The target is a C_GCAxxG_C_C family protein from Bacillota.

Target sequence: MNGLNCSQAVAVAFADEMNMPKELVAKLTIGFGGGIGRMREVCGAVSGMTFVISALYDDEKSDIYKRVQAVANEYKEENGSIICRELLGISKPGPDSPIAEKRTKEYYKKRPCPELVELAGDILEKYISNNPYKK

Starting nanobody, numbered sequentially along the chain: EVQLVESGGGLVQPGGSLRLSCAASGSISGADTMAWYRQAPGKGRELVAGIKSRGILSYADSVKGRFTISRDNAKNTLYLQMNSLRPEDTAVYYCAFIFLEEEYDQFYRYWGQGTLVTVSS

Predicted starting complex, target first:
């Protein structure tokens, strides 16, 4: 999953379940990274879960919203927030530059899967197991 | 591997003060934010205070004017001075060192084990 932001990473992990090519999923979710284009609002992991729920369940609007709330609230209970800036330890709103700067890569090269992507994936797997969708 | 150890928690009366410390081992150079979170029973971890690598401070509204976050880069230690403590400040306090991988907009949070602060008569 190298080179994917949090939203892409969560959604691409479920590409097979959604019956969608991984490249297409990554293209459609790229803008949600950085808390919606680095605005540091809704966490990309949560928007990734939202994307997956929307693709998997052929339900009316209110039922989809209930599913989104279930996974987003579980994420919030575990982390205390669904807001990127708060998860980054910053309480003040404000966008970062859309231009990402490269940083030294030695420290990051051996890191495990980011905790938030893994958490979102686990929440989705559990949710889907308990709430089958129509194939 | 980064390890974080909190200390300084305890039982204190309302209006009292405590100073929490978070000692980091390993290389933490390049952390984007060092922060304190707290978790009261039945709640998720909430942000209390953060300090960005460039020195910008951030505080939750509920602690502004009472808590002060600071760091000592030479000792690789993060501090939280807590004054005018209230019963609602009772929680397990966790320090976190947060690293943003900007190229991919991913971040990693390293947590300590937590230190309990109880504010009670």
């Amino acid at each position: 999953m190298n080179g994917l932001n949090c939203s892409q990473a969560v959604a691409v992990a479920f590409a097979d379940e959604m019956n969608m090519p991984k490249e297409l999923v990554a293209k459609l979710t790229i803008g949600f990274g950085g808390g919606i284009g680095r605005m540091r609002e809704v966490c990309g992991a949560v928007s990734g879960m939202t994307f997956v729920i929307s693709a998997l369940y052929d339900d009316e609007k209110s039922d989809i919203y209930k599913r989104v709330q279930a996974v987003a609230n579980e994420y919030k209970e575990e982390n205390g927030s669904i807001i990127c800036r708060e998860l980054l330890g910053i309480s003040k709103p404000g966008p970062d530059s859309p231009i990402a700067e490269k940083r030294t890569k030695e420290y990051y090269k051996k890191r495990p899967c980011p905790e938030l992507v893994e958490l979102a994936g686990d929440i989705l797997e559990k949710y889907i197991s308990n709430n089958p969708y129509k194939k | 591997e980064v390890q974080l150890v909190e200390s300084g928690g305890g039982l204190v009366q309302p209006g009292g003060s405590l100073r929490l410390s978070c000692a980091a081992s390993g290389s933490i150079s390049g952390a984007d934010t060092m922060a304190w979170y707290r978790q009261a029973p039945g709640k998720g971890r909430e942000l209390v205070a953060g300090i960005k690598s460039r020195g910008i401070l951030s505080y939750a509204d509920s602690v502004k004017g009472r808590f002060t976050i600071s760091r000592d880069n030479a000792k690789n230690t993060l501090y939280l001075q807590m004054n005018s403590l209230r019963p609602e400040d009772t929680a397990v306090y966790y320090c976190a060192f947060i690293f943003l991988e900007e190229e991919y907009d991913q971040f990693y949070r390293y947590w300590g084990q937590g230190t309990l602060v109880t504010v009670s008569s």

All structures and binding outcomes here are computed predictions, not experimental measurements.

## Variant 1: positions 107 and 108

In the binder's CDR3, Phe107 goes to Glu and Tyr108 to Phe. In the starting design, our first reference, Phe107 packs against target Leu87, Leu88 and Leu116, and Tyr108 against target Tyr108, Arg111 and Pro114. The pair is predicted to impair binding, and no reliable pose emerges. Placing a carboxylate among leucines is probably costly, though the lost hydroxyl may also matter.

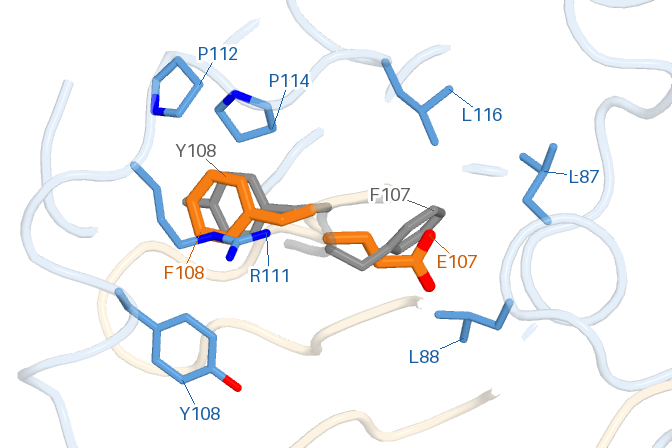
Phe107 to Glu and Tyr108 to Phe are overlaid on the reference pose near target Leu87, Leu88, Tyr108 and Leu116, with old side chains gray, new ones orange and target residues blue. Throughout, dashed lines are the polar contacts of just the one model drawn; the text goes by what most predictions agree on, which may be fewer bonds.

## Variant 2: positions 100 and 101

Two more CDR3 replacements are Leu100 to Trp and Glu101 to Phe. Both original residues meet target Tyr108, Leu100 through a backbone hydrogen bond and Glu101 through packing. This variant is inferior by the score, and its placement is uncertain. Two adjacent aromatics may crowd the loop.

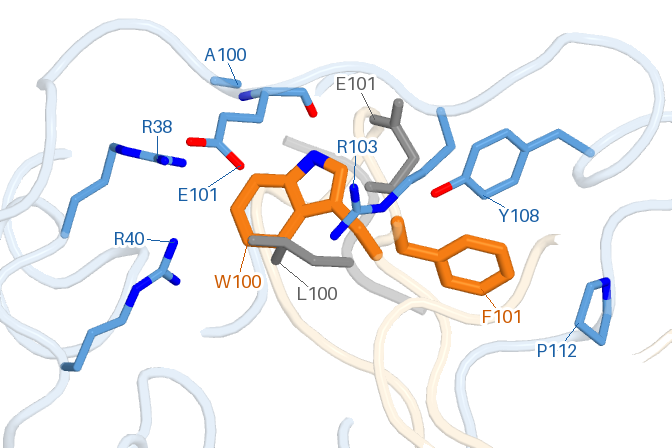
Leu100 to Trp and Glu101 to Phe are shown near target Arg38, Arg103 and Tyr108.

## Variant 3: positions 99 and 100

Phe99, which rests against target Tyr107 and Tyr108, goes to Ser, and Leu100 goes to Ile. Predicted binding is essentially unchanged, so the reference stays. Ser99 touches only Tyr108, while Ile100 trades the backbone hydrogen bond for packing against target Leu88. The new hydrophobic contact may offset the losses.

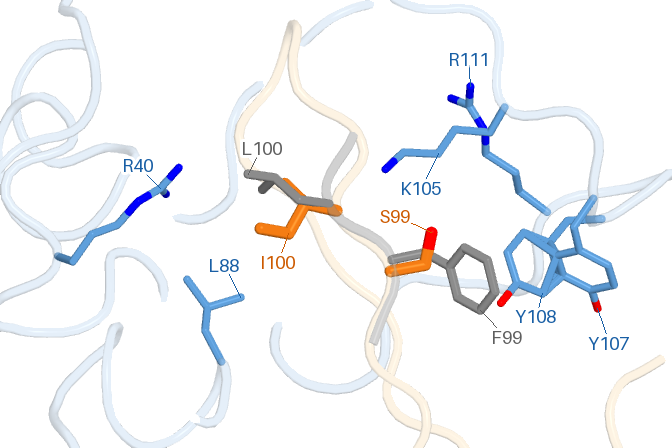
Phe99 to Ser and Leu100 to Ile appear with target Leu88, Tyr107 and Tyr108.

## Variant 4: positions 30, 107 and 109

The replacements are Gly30 to Ser in CDR1, Phe107 to Met and Arg109 to Met. Gly30 grazes target Tyr108, and Phe107 covers the leucine patch. Arg109 hydrogen-bonds to target Asn79, packs against Leu87 and Glu115, and forms a salt bridge with Glu115. By the score the variant is inferior, with no dependable pose. Methionine cannot supply arginine's polar bonds, one plausible cause among the three changes.

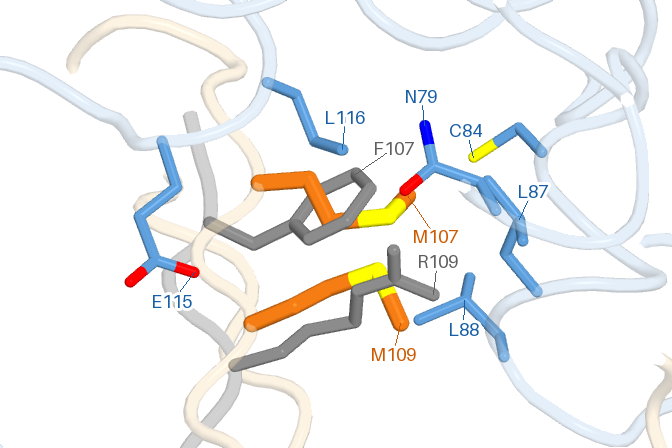
Phe107 to Met and Arg109 to Met are drawn with target Asn79, Leu87, Leu88, Glu115 and Leu116.

## Variant 5: position 102

Glu102 to Arg reverses a CDR3 charge that forms salt bridges with target Arg38 and Arg103. The replacement is predicted to improve binding and gives a new reference. Arg102 packs against target Ala100, binder Leu100 gains a backbone hydrogen bond to target Arg103, and binder Tyr104 reaches target Leu4. The loop may settle into a fit worth more than the salt bridges.

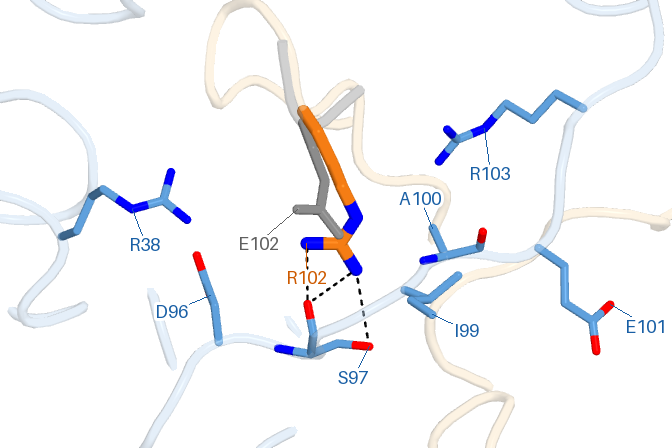
Glu102 to Arg is shown near target Arg38, Ala100 and Arg103.

## Variant 6: positions 59, 102 and 107

This variant combines Tyr59 to Glu in CDR2, Arg102 to Lys and Phe107 to His. The backbone of Tyr59 hydrogen-bonds to target Ser91, Arg102 touches target Ala100, and Phe107 lies on the leucines. It is far inferior by the score and has no trustworthy pose. Polar histidine probably suits the leucines poorly. Every variant lacking Phe107 has fared worse, although each carries other replacements too.

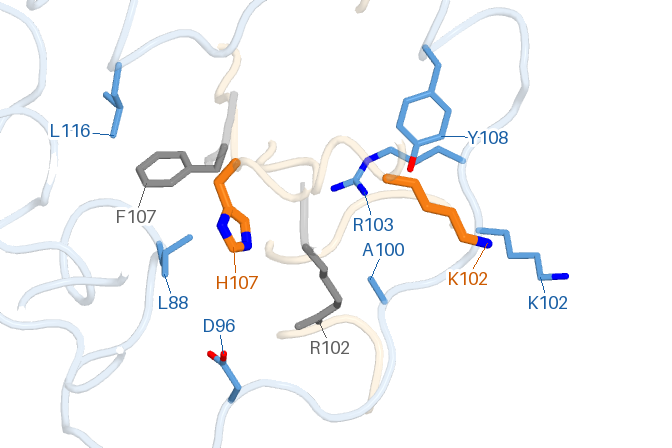
Phe107 to His and Arg102 to Lys are overlaid on the reference pose near target Leu88, Ala100, Arg103 and Leu116.

## Variant 7: position 101

Glu101, now only brushing target Arg103 and Tyr108, goes to Asn. This is predicted to impair binding severely, and the binder cannot be placed with confidence. Such light contacts do not explain the drop. In this particular sequence, losing a negative charge near a basic surface may be costly.

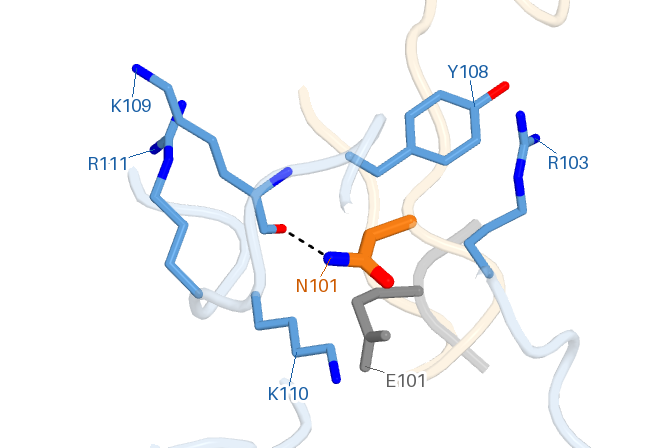
Glu101 to Asn appears near target Arg103, Tyr108 and Arg111.

## Variant 8: positions 52 and 104

Lys52 in CDR2, which packs against target Ile90, goes to Glu. Tyr104 in CDR3, which lies against target Gly3 and Leu4, goes to Thr. Superior by the score, this variant becomes the reference. Both new residues keep those partners. Elsewhere, binder Glu101 gains a salt bridge with target Arg111, Arg102 a backbone hydrogen bond to target Arg38, and Gln106 contact with target Asn5. The smaller threonine may let the loop seat better, or the added negative charge may help.

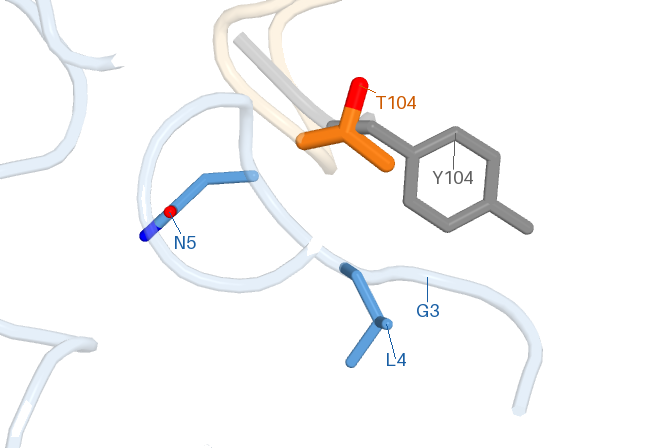
Tyr104 to Thr is shown with target Gly3, Leu4 and Asn5.

## Variant 9: position 58

Ser58 to Ile alters a CDR2 residue that packs against target Ile90 and Ser91 and hydrogen-bonds to both the backbone and side chain of Ser91. The replacement is predicted to impair binding. Ile58 keeps only the Ser91 packing, and binder Leu47 loses touch with Ile90. Although Glu52 takes over the hydrogen bonds, a small hydroxyl side chain seems to fit this loop better.

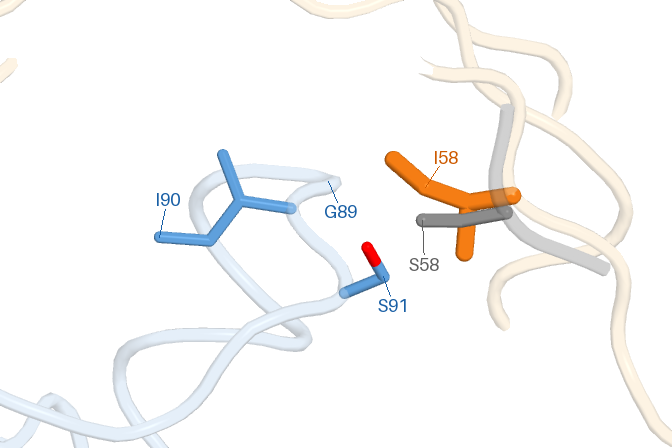
Ser58 to Ile is drawn beside target Gly89, Ile90 and Ser91.

## Variant 10: positions 32, 101 and 110

Here Asp32 in CDR1 goes to Asn, Glu101 to Asn and Tyr110 to Phe. Asp32 and Glu101 form salt bridges with target Arg103 and Arg111, respectively, and Tyr110 packs against target Pro112. Together the replacements are predicted to improve binding, and all are carried forward.

Asn32 only grazes target Ile90, Asn101 packs against target Tyr108, and Phe110 against Arg111. Binder Tyr108 also gains contact with target Tyr108, and Arg109 with target Leu116. Better packing may outweigh the lost salt bridges. Asn101 fared badly in variant 7, so its effect appears to depend on the surrounding sequence.

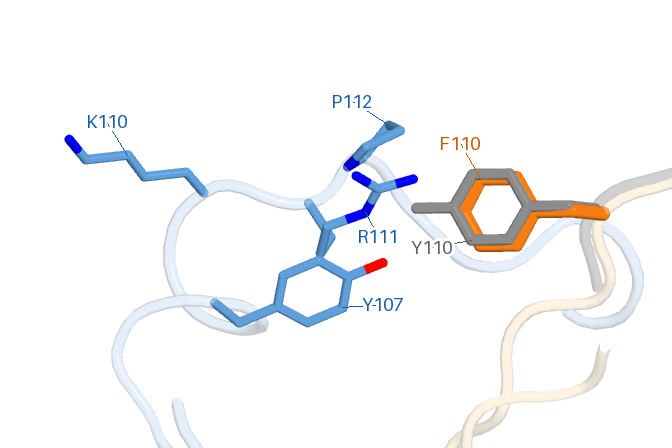
Tyr110 to Phe appears with target Tyr107, Arg111 and Pro112.

## Variant 11: positions 101 and 104

Asn101, lying against target Tyr108, returns to Glu, and Thr104, touching target Gly3 and Leu4, goes to Ile. The result is inferior by the score. Glu101 recovers its salt bridge with target Arg111, but Ile104 misses Leu4, and the packing just gained by binder Tyr108 and Arg109 disappears. Binder Arg102 also comes close to the like-charged target Arg38. The salt bridge apparently cannot compensate.

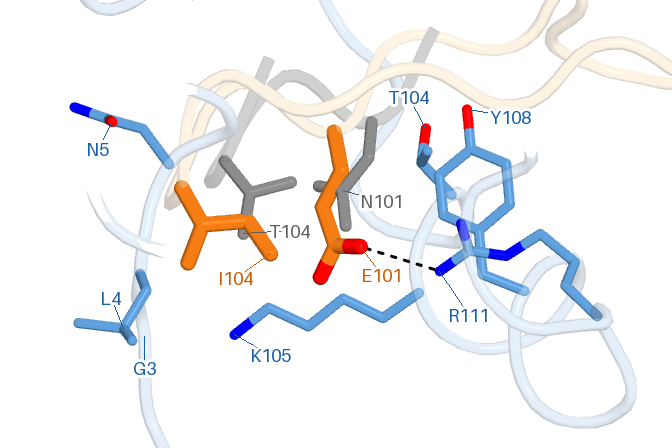
Asn101 to Glu and Thr104 to Ile are shown with target Gly3, Leu4, Tyr108 and Arg111.

## Variant 12: positions 29 and 54

Ser29 in CDR1 and Arg54 in CDR2 both go to Asp. Neither original residue has a lasting contact with the target. The variant is superior by the score and takes over as reference. The aspartates make no stable contacts either, so contacts cannot explain the gain. Long-range attraction to the site's arginines and lysines is one possibility.

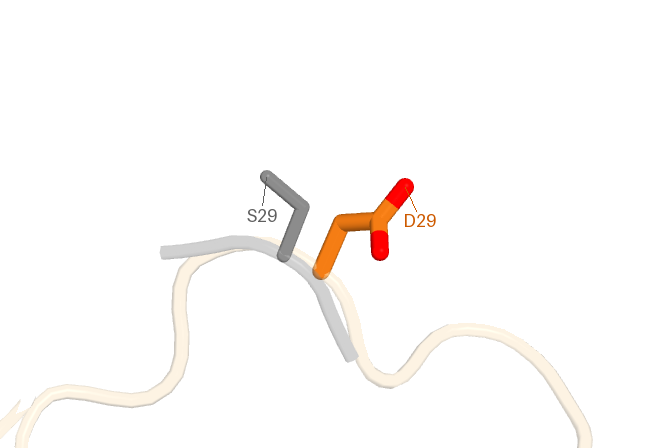
Ser29 to Asp is shown with no target residue close enough to draw.

## Variant 13: position 100

Leu100, whose backbone hydrogen-bonds to target Tyr108, goes to Ser. This replacement is predicted to impair binding greatly. The hydrogen bond survives, although binder Glu103 loses its packing against target Arg103. Since isoleucine is tolerated in variant 3, a medium-sized hydrophobic side chain here may support the loop's shape.

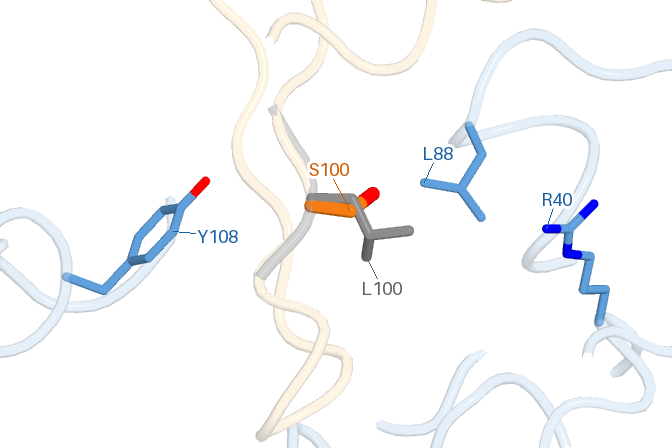
Leu100 to Ser appears near target Arg40, Leu88 and Tyr108.

## Variant 14: position 99

Phe99 to Val shrinks the side chain resting on target Tyr107. By the score, the variant is inferior. Val99 still touches Tyr107, but binder Glu103 loses its contacts with target Arg103 and Thr104. The ring may help position this version of the loop, although variant 3 does without it when paired with Ile100.

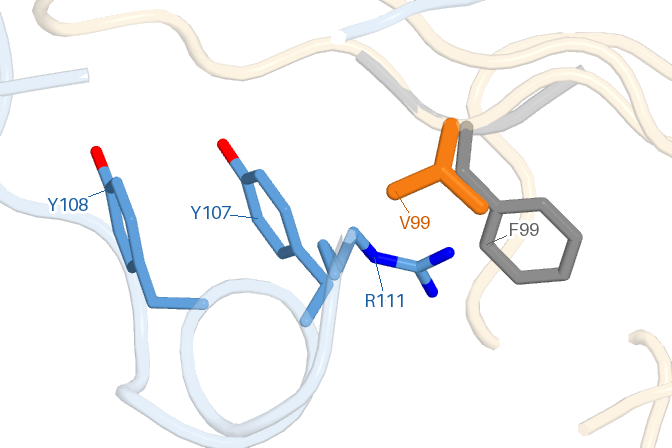
Phe99 to Val is drawn with target Tyr107, Tyr108 and Arg111.

## Variant 15: position 106

Gln106 to Ile changes a CDR3 residue that hydrogen-bonds to the backbone of target Leu4 and packs against Asn5, Cys6 and Pro114. This is predicted to impair binding. Ile106 keeps the packing but cannot make the hydrogen bond, and binder Glu103 loses several contacts. The glutamine amide probably anchors the loop.

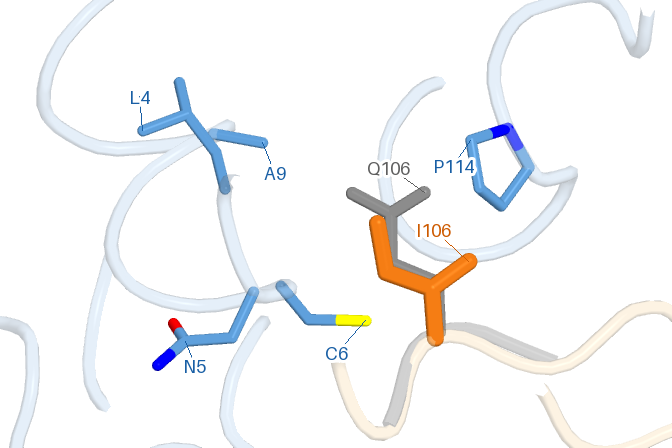
Gln106 to Ile is shown with target Leu4, Asn5, Cys6 and Pro114.

## The resulting design

Variant 12 is the best overall, far superior to the start by the score and with a confidently predicted interface. It accumulates the replacements of variants 5, 8, 10 and 12.

Final sequence: EVQLVESGGGLVQPGGSLRLSCAASGSIDGANTMAWYRQAPGKGRELVAGIESDGILSYADSVKGRFTISRDNAKNTLYLQMNSLRPEDTAVYYCAFIFLNRETDQFYRFWGQGTLVTVSS

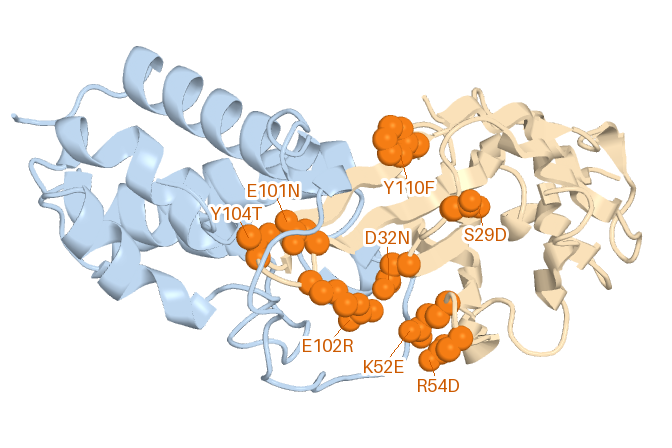
The final complex shows the target in pale blue, the binder in pale orange and side chains that differ from the start as orange spheres.

The predictions favor a CDR3 that combines hydrophobic packing with well-placed polar groups. Binder Phe107 covers target Leu87, Leu88 and Leu116, while Phe99 and Tyr108 meet the target's tyrosines. Position 100 prefers a medium-sized hydrophobic residue, and position 106 an amide that reaches the target's Leu4 backbone. Binder Asp105, never varied, pairs with target Arg38 and Arg40, and Arg109 pairs with target Glu115. Outside CDR3, framework Tyr37 and the small hydroxyl of Ser58 hydrogen-bond along the target stretch from Glu86 to Ser91.

Arginine is favored over glutamate at binder position 102, and acidic residues at 29, 52 and 54 are favored in the combinations tried. The predictions argue against polar residues on the leucine patch, shrinking position 99 or 100 alone, and isoleucine at 58 or 106. They also caution against valuing a salt bridge in isolation, since some superior variants give such bridges up.